# Shaping a minibinder for an Armillaria protein

How can a small protein grip a helical surface where oily side chains lie among polar and charged ones? Covering the oily groups sheds water favorably, but burying a polar group without a partner carries a cost. Our target, a reverse transcriptase zinc-binding domain-containing protein from Armillaria, or possibly one domain of it, poses this problem to a 63-residue minibinder with two helices.

Target sequence: MSSHILTVEVLRWRERYRKFVPRKWRLCRFCAVSVEDEVHALLFCMGHVDLVHRRDRFFADVTVIIPAFHDLRTSACTGLEQSSFLLRAPRLQYIVGKYVHDILGIFATVPVYVPPSALWEHCTDVDL

Starting binder: SREEAFRIVLSFFVYNYEGFDSFEEEYEENGMDEELYEKIYKIFSEIFRFLSSQLLNILENRQ

Folding the sequences together gives this model.
């Protein structure tokens, strides 16, 4: 990321430009249903075809290397459990890095979700 | 915050991937002494392992 050191900024909400937006209103820029955090963006968001296609390839690649990941995915596992599985496996490090890079690149093409302006007028994060 | 710490460490994880990808491209295009290649590869791998450990620590222990 030579020209864009701000990979962390891709999912960072616009709190800097508005003093306070409650977390529940920091919705995903693609689906507008879930709060936009790393687990949603990387594991669950269905709001853009490019995310879904890239994720499907990623899950297939992981499953080839570690077939147990398929069983984990079909169980009642949490996003935390999936993330922990992916981060514990040294053999997946490059694949995970590439995947995160690619997903954040897709998110960088669209501006963050903008909640209704009336909500912004009531933000008072100086007391929080 | 823990979310912010995770994002920062995740950024370094992605930076290491980008560096590694560029390193692999250089090797493929221009070649390199094999002993030097293995040494650099090992450094990238060790950084990945360290950063993964930090991400796990943040996720699992909420520290």
């Amino acid at each position: 990321m030579s020209s864009h050191i701000l990979t962390v900024e891709v999912l960072r909400w616009r709190e800097r430009y508005r003093k306070f937006v409650p977390r529940k209103w920091r919705l995903c820029r693609f689906c507008a249903v879930s709060v936009e955090d790393e687990v949603h963006a990387l594991l669950f968001c269905m709001g853009h075809v490019d995310l879904v296609h890239r994720r499907d390839r990623f899950f297939a690649d992981v499953t080839v290397i570690i077939p147990a990941f398929h069983d984990l995915r079909t169980s009642a596992c949490t996003g935390l459990e999936q993330s922990s599985f992916l981060l514990r496996a040294p053999r997946l490090q490059y694949i995970v890095g590439k995947y995160v890079h690619d997903i954040l690149g897709i998110f960088a093409t669209v501006p963050v979700y903008v909640p209704p302006s009336a909500l912004w007028e009531h933000c008072t994060d100086v007391d929080l | 915050s823990r979310e912010e710490a995770f994002r920062i460490v995740l950024s370094f994880f992605v930076y290491n991937y980008e560096g590694f990808d560029s390193f692999e491209e250089e090797y493929e295009e221009n070649g390199m002494d094999e002993e030097l290649y293995e040494k650099i590869y090992k450094i990238f791998s060790e950084i990945f392992r360290f950063l993964s450990s930090q991400l796990l620590n943040i996720l699992e222990n909420r520290q």

All structures and effects described here come from computation, with none measured in an experiment. Each variant is built on the best design so far, the baseline, and compared with it.

## 1. R49Q

What happens when R49Q removes a positive charge from the binder's helix 2? The variant ranks better and becomes the baseline. Arginine only grazes target P90 and Q93, and glutamine just brushes Q93. A shorter, neutral side chain may sit more easily here, but such faint contacts explain little.

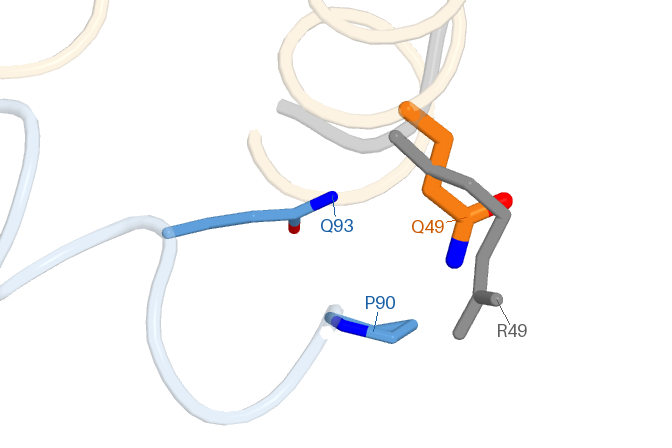
R49Q beside target P90 and Q93, with the old side chain gray, the new one orange and target residues blue. In every panel, a dashed line is a polar contact in that particular model; the text counts only contacts that most of the models share.

## 2. F13M and Y17L

Can F13M and Y17L stand in for two aromatic residues of helix 1? The predicted effect is strongly negative, and no reliable pose emerges. In the baseline, F13 rests on target Q93, V96 and G97, and Y17 on target Y94, G97, K98 and H101. Glycine leaves room that flat rings may fill especially well, though neither mutation can be blamed separately.

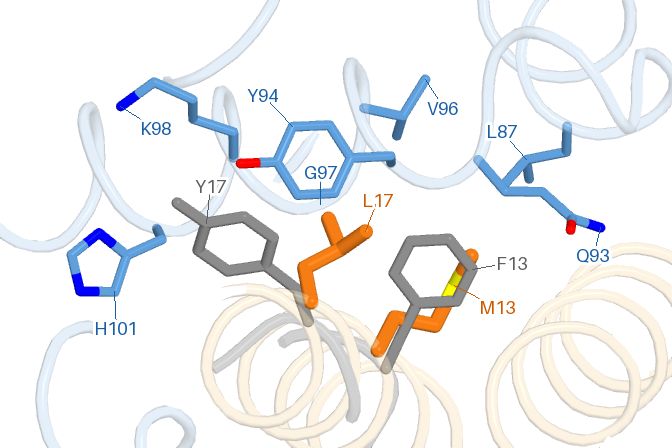
F13M and Y17L laid onto the earlier pose, near target Q93, Y94, V96, G97, K98 and H101.

## 3. Y17F

What if Y17F removes only the hydroxyl? This variant ranks far worse, with no convincing placement on the target. Phenylalanine could in principle cover target Y94, G97, K98 and H101 as tyrosine does. The hydroxyl therefore seems to matter, although no hydrogen bond is identified for it.

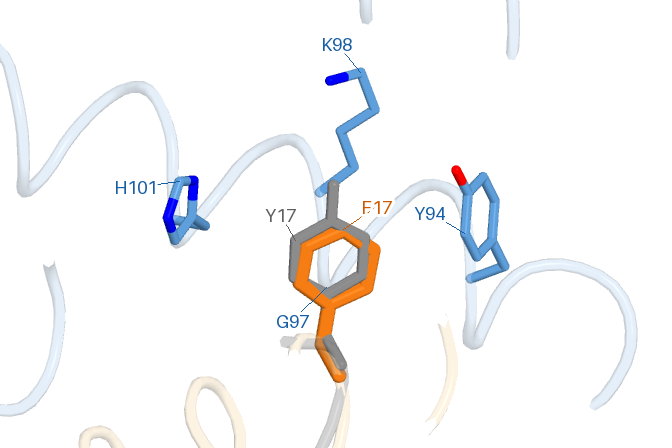
Y17F with target Y94, G97, K98 and H101.

## 4. S53N

How does S53N in helix 2 fare? The modelled interface improves, and the mutation joins R49Q in the baseline. Neither serine nor asparagine steadily touches the target. Elsewhere, binder Q49 gains a hydrogen bond to target Q93, while binder L10 loses its packing against target E38. Any benefit is presumably indirect, perhaps a small adjustment in how the helices sit.

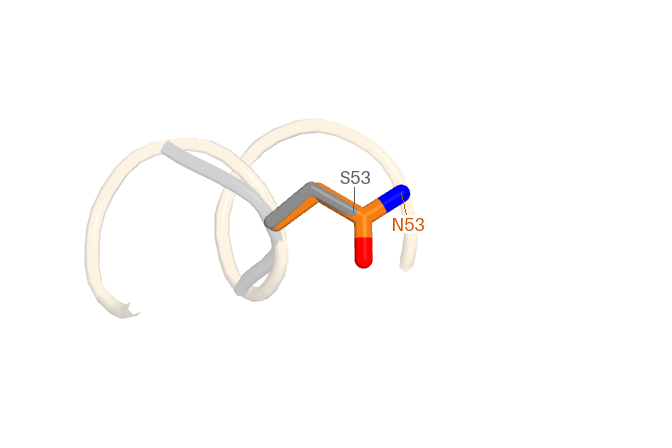
S53N, with no target residue near enough to be drawn.

## 5. Y17F

What does Y17F do on this updated baseline? It is predicted to weaken binding. This time phenylalanine keeps tyrosine's contacts with target Y94, G97, K98 and H101. However, binder F13 loses touch with target Q93, and binder E4 approaches the like-charged target E15. The hydroxyl may help to seat the helix.

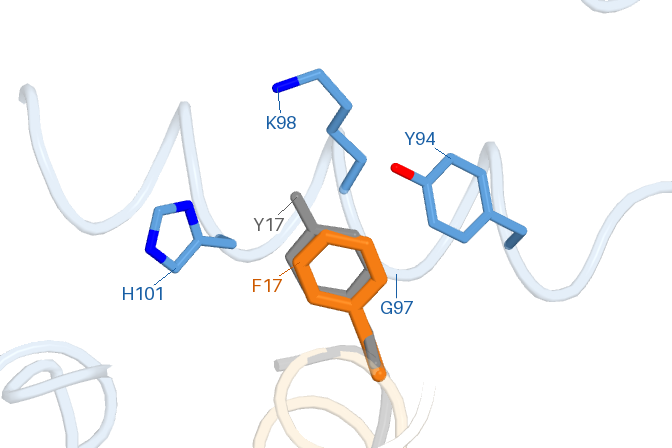
Y17F among target Y94, G97, K98 and H101.

## 6. S11N and S52D

What follows when S11N and S52D replace a serine in each helix? The variant ranks far worse and has no dependable pose. Binder S11 had packed against target T7 and V8 and hydrogen-bonded to the V8 backbone, while S52 lightly touched target L87 and Q93. Extra bulk at 11 or a charge at 52 could be responsible.

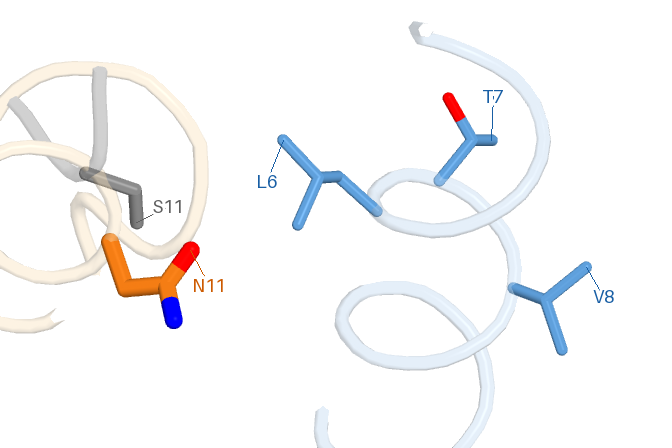
S11N near target L6, T7 and V8.

## 7. F13T and D21F

Suppose F13T removes one ring from helix 1 while D21F adds another? The modelled interface deteriorates sharply, and the binder adopts a different pose. Position 13 trades target Q93, V96 and G97 for L87. Position 21 loses its hydrogen bond to target Y94, and its new ring covers Y94, G97, K98 and H101, the patch binder Y17 occupies in the baseline. The new packing apparently fails to repay the loss of the old arrangement.

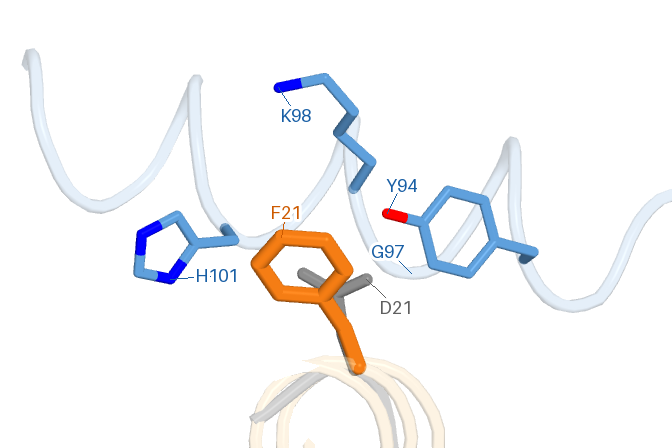
D21F with target Y94, G97, K98 and H101, the old binder laid onto the new pose.

## 8. F6M

What comes of F6M, which puts a flexible chain in place of a ring in helix 1? It is expected to reduce affinity greatly. Methionine still touches target E38 and also reaches L87, but the pose shifts. Binder R7 swaps its salt bridge with target E38 for one with E9, binder F13 leaves target G97, and binder E18 loses its hydrogen bond to target H101. The rigid ring probably helps hold the helix in register.

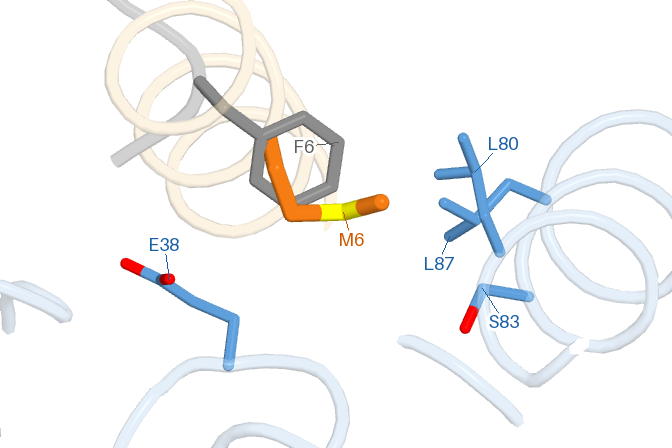
F6M with target E38, L80, S83 and L87.

## 9. S52E

How does the binder respond to S52E alone? The predicted effect is severely negative, leaving no trustworthy pose. Serine barely reaches target L87 and Q93, but a larger, charged group could crowd them or be stripped of water. That reasoning also fits the earlier S52D variant, without clearing S11N.

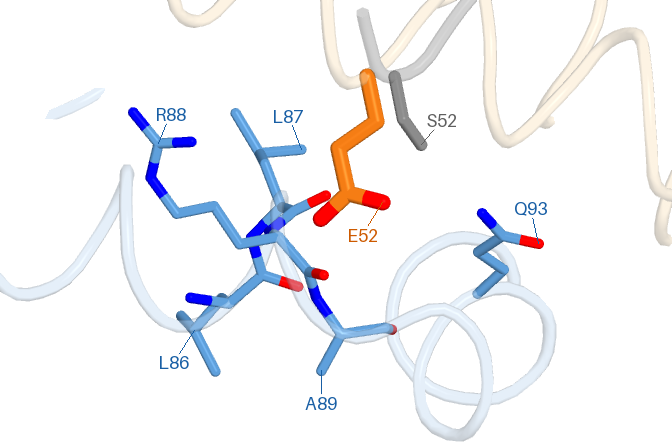
S52E laid onto the earlier pose, near target L87, R88 and Q93.

## 10. L59Y

What does L59Y bring to the end of helix 2? The variant ranks far worse. Tyrosine contacts target L80 as leucine does, but the pose moves. Binder L55 loses target L87, which binder F6 and V9 now touch. Binder L56 loses target S84, and the hydrogen bond from binder E18 to target H101 breaks. The ring may be too bulky to let helix 2 settle.

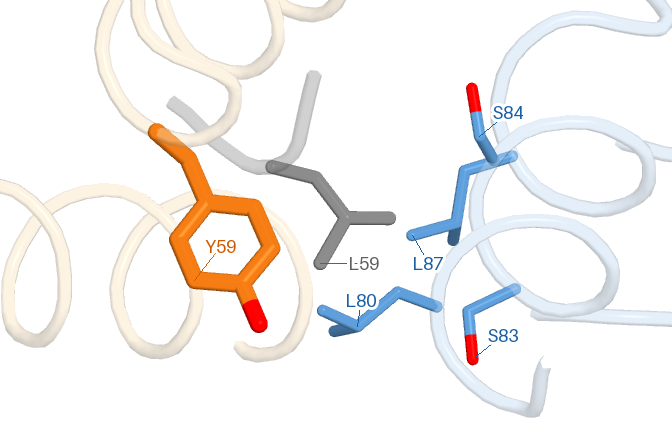
L59Y with target L80, S83, S84 and L87.

## 11. Y15L and D21E

What about Y15L together with D21E, both in helix 1? The pair is predicted to weaken binding. Leucine preserves tyrosine's contact with target H4. Glutamate, however, only skims target Y94, where aspartate both packs and forms a hydrogen bond. The extra carbon may misplace the carboxylate, though Y15L could also contribute.

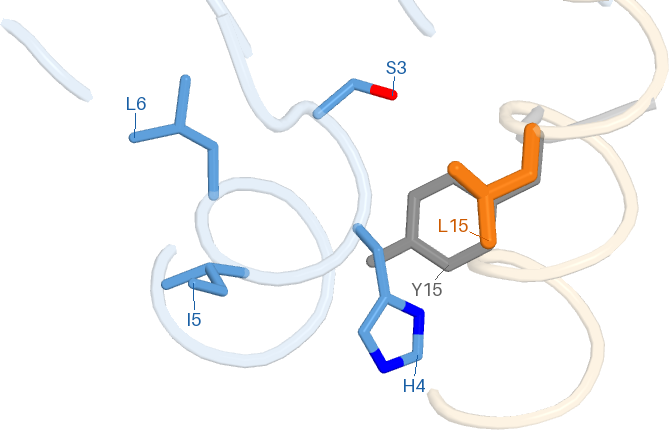
Y15L near target S3, H4, I5 and L6.

## 12. L10V and L56N

How do L10V and L56N, one in each helix, affect the design? It ranks far worse, and its position on the target becomes uncertain. Binder L10 had rested on target V100, and L56 on target S84, L87 and R88. Valine has less reach and asparagine is polar, so either could undermine hydrophobic packing.

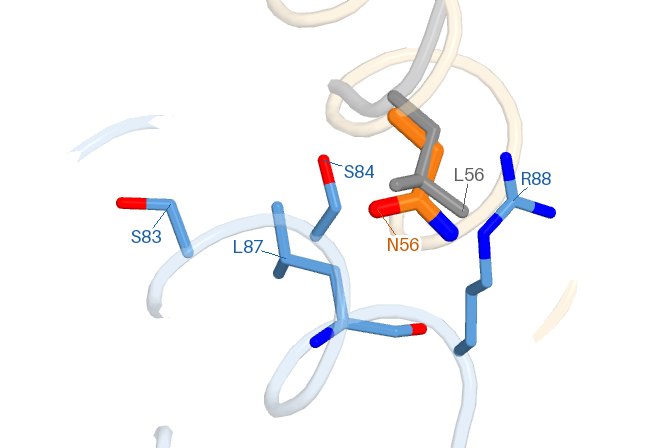
L56N laid onto the earlier pose, with target S83, S84, L87 and R88.

## 13. R7S and E18Q

What if R7S and E18Q remove two opposite charges from helix 1? The pair is expected to enhance affinity, and both enter the baseline. At target E38, serine's hydrogen bond replaces arginine's salt bridge and packing. Glutamine keeps glutamate's hydrogen bond and packing with target H101 but lets go of H4. Neutral partners may cost less to draw out of water, although the credit cannot be divided between them.

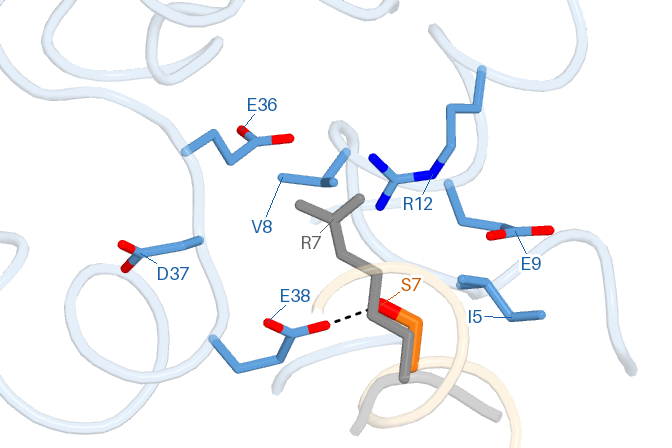
R7S near target E9, R12, D37 and E38.

## 14. F13V and F44H

Where do F13V in helix 1 and F44H in helix 2 lead? The predicted effect is strongly negative, with no credible pose. Valine probably cannot span target Q93, V96 and G97 as phenylalanine does. Binder F44 makes no steady target contact, but histidine there might disturb the binder's own fold. Every replacement of F13 has fared badly, though always alongside another mutation.

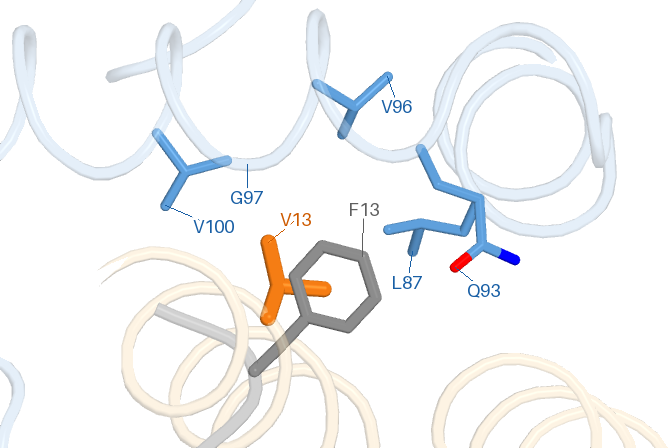
F13V with target L87, Q93, V96, G97 and V100.

## 15. Y17F

Does Y17F behave differently with S7 and Q18 present? It again ranks far worse and yields no reliable pose. Tyrosine, lying against target Y94, G97, K98 and H101, is thus preferred in three backgrounds. The size of the penalty varies, and the contacts leave its cause unresolved.

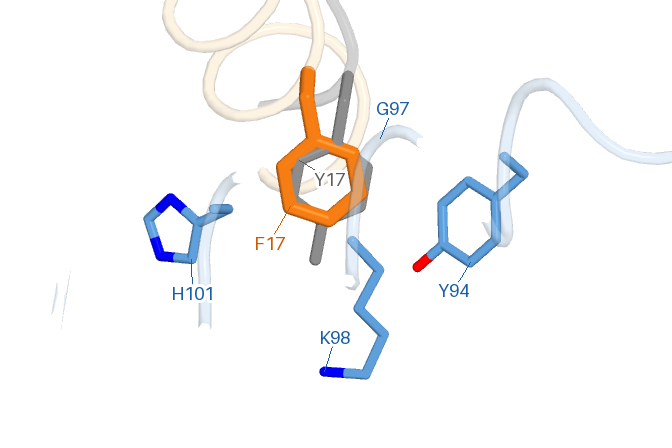
Y17F beside target Y94, G97, K98 and H101.

## 16. F48L

What is the effect of F48L in helix 2? It is predicted to weaken binding greatly, and the binder finds no well-defined placement. Phenylalanine packs against target Q93. Leucine is also hydrophobic, so the ring's size and flat face probably matter, either against Q93 or within the binder.

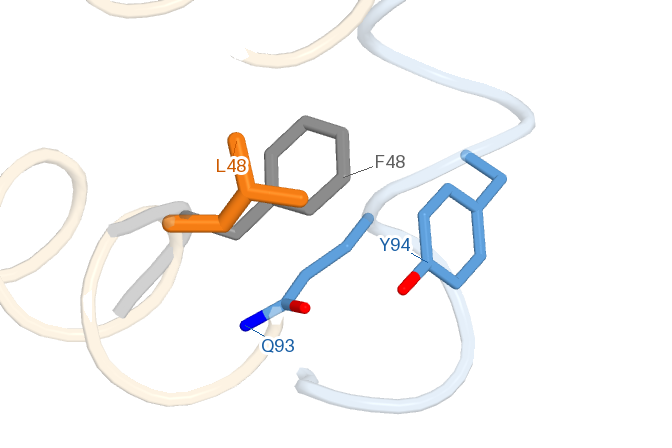
F48L with target Q93 and Y94.

## 17. S11H

What happens with S11H in helix 1? The ranking is essentially unchanged, so the baseline stays. Serine by now has no steady target contact, and histidine only grazes target L104, while binder E3 nears the like-charged target D37. In this background, position 11 seems to offer room but little reward.

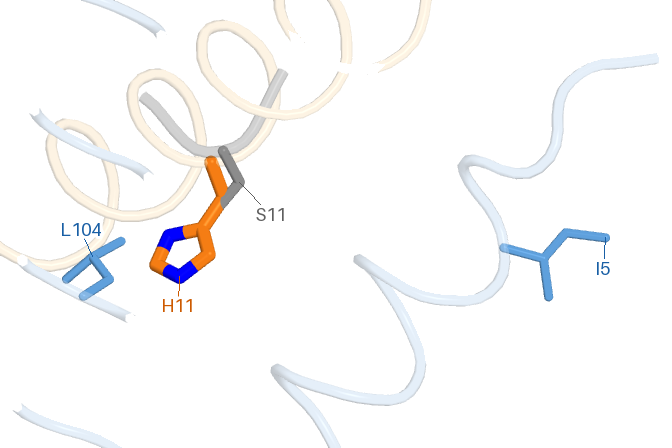
S11H near target I5 and L104.

## 18. E4F

And E4F, which exchanges a charge for a ring early in helix 1? The predicted effect is about neutral, and the mutation is not kept. Glutamate has no steady partner in this baseline. Phenylalanine packs against target E9, as binder S7 now does, and binder E3 again approaches target D37. Covering a charged edge probably offers little hydrophobic gain.

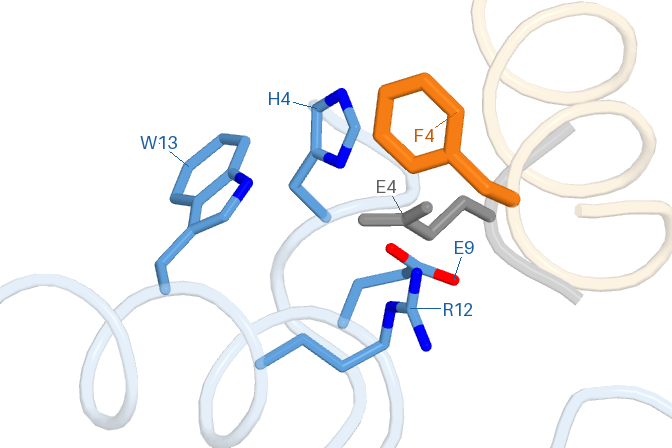
E4F with target H4, E9, R12 and W13.

## What this target wants

The best design carries R7S, E18Q, R49Q and S53N. It ranks far better than the start, and its interface is predicted with confidence.

Final binder: SREEAFSIVLSFFVYNYQGFDSFEEEYEENGMDEELYEKIYKIFSEIFQFLSNQLLNILENRQ

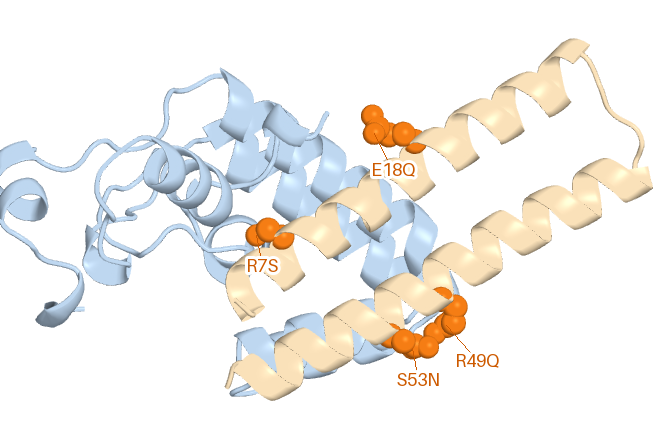
The final complex, with the target pale blue, the binder pale orange and the changed side chains as orange spheres.

The predictions favor aromatic residues at the heart of the interface: binder F13 over target Q93, V96 and G97, tyrosine specifically at 17 against target Y94, G97, K98 and H101, F6 against target E38, and F48 against target Q93. Aliphatic side chains complete the packing, with binder L10 and V14 on target V100, and L55, L56 and L59 along the target's L80 to R88 stretch.

Around these, the models favor neutral hydrogen-bonding groups, pairing binder S7, Q18 and Q49 with target E38, H101 and Q93 respectively. Binder D21 bonds to target Y94, while binder E3 and E60 keep salt bridges to target R23 and R88, though neither bridge is probed by mutation.

The predictions argue against replacing the central rings, placing an acid at binder position 52, or putting a bulky ring at 59. Larger side chains at 4 and 11 bring no predicted gain.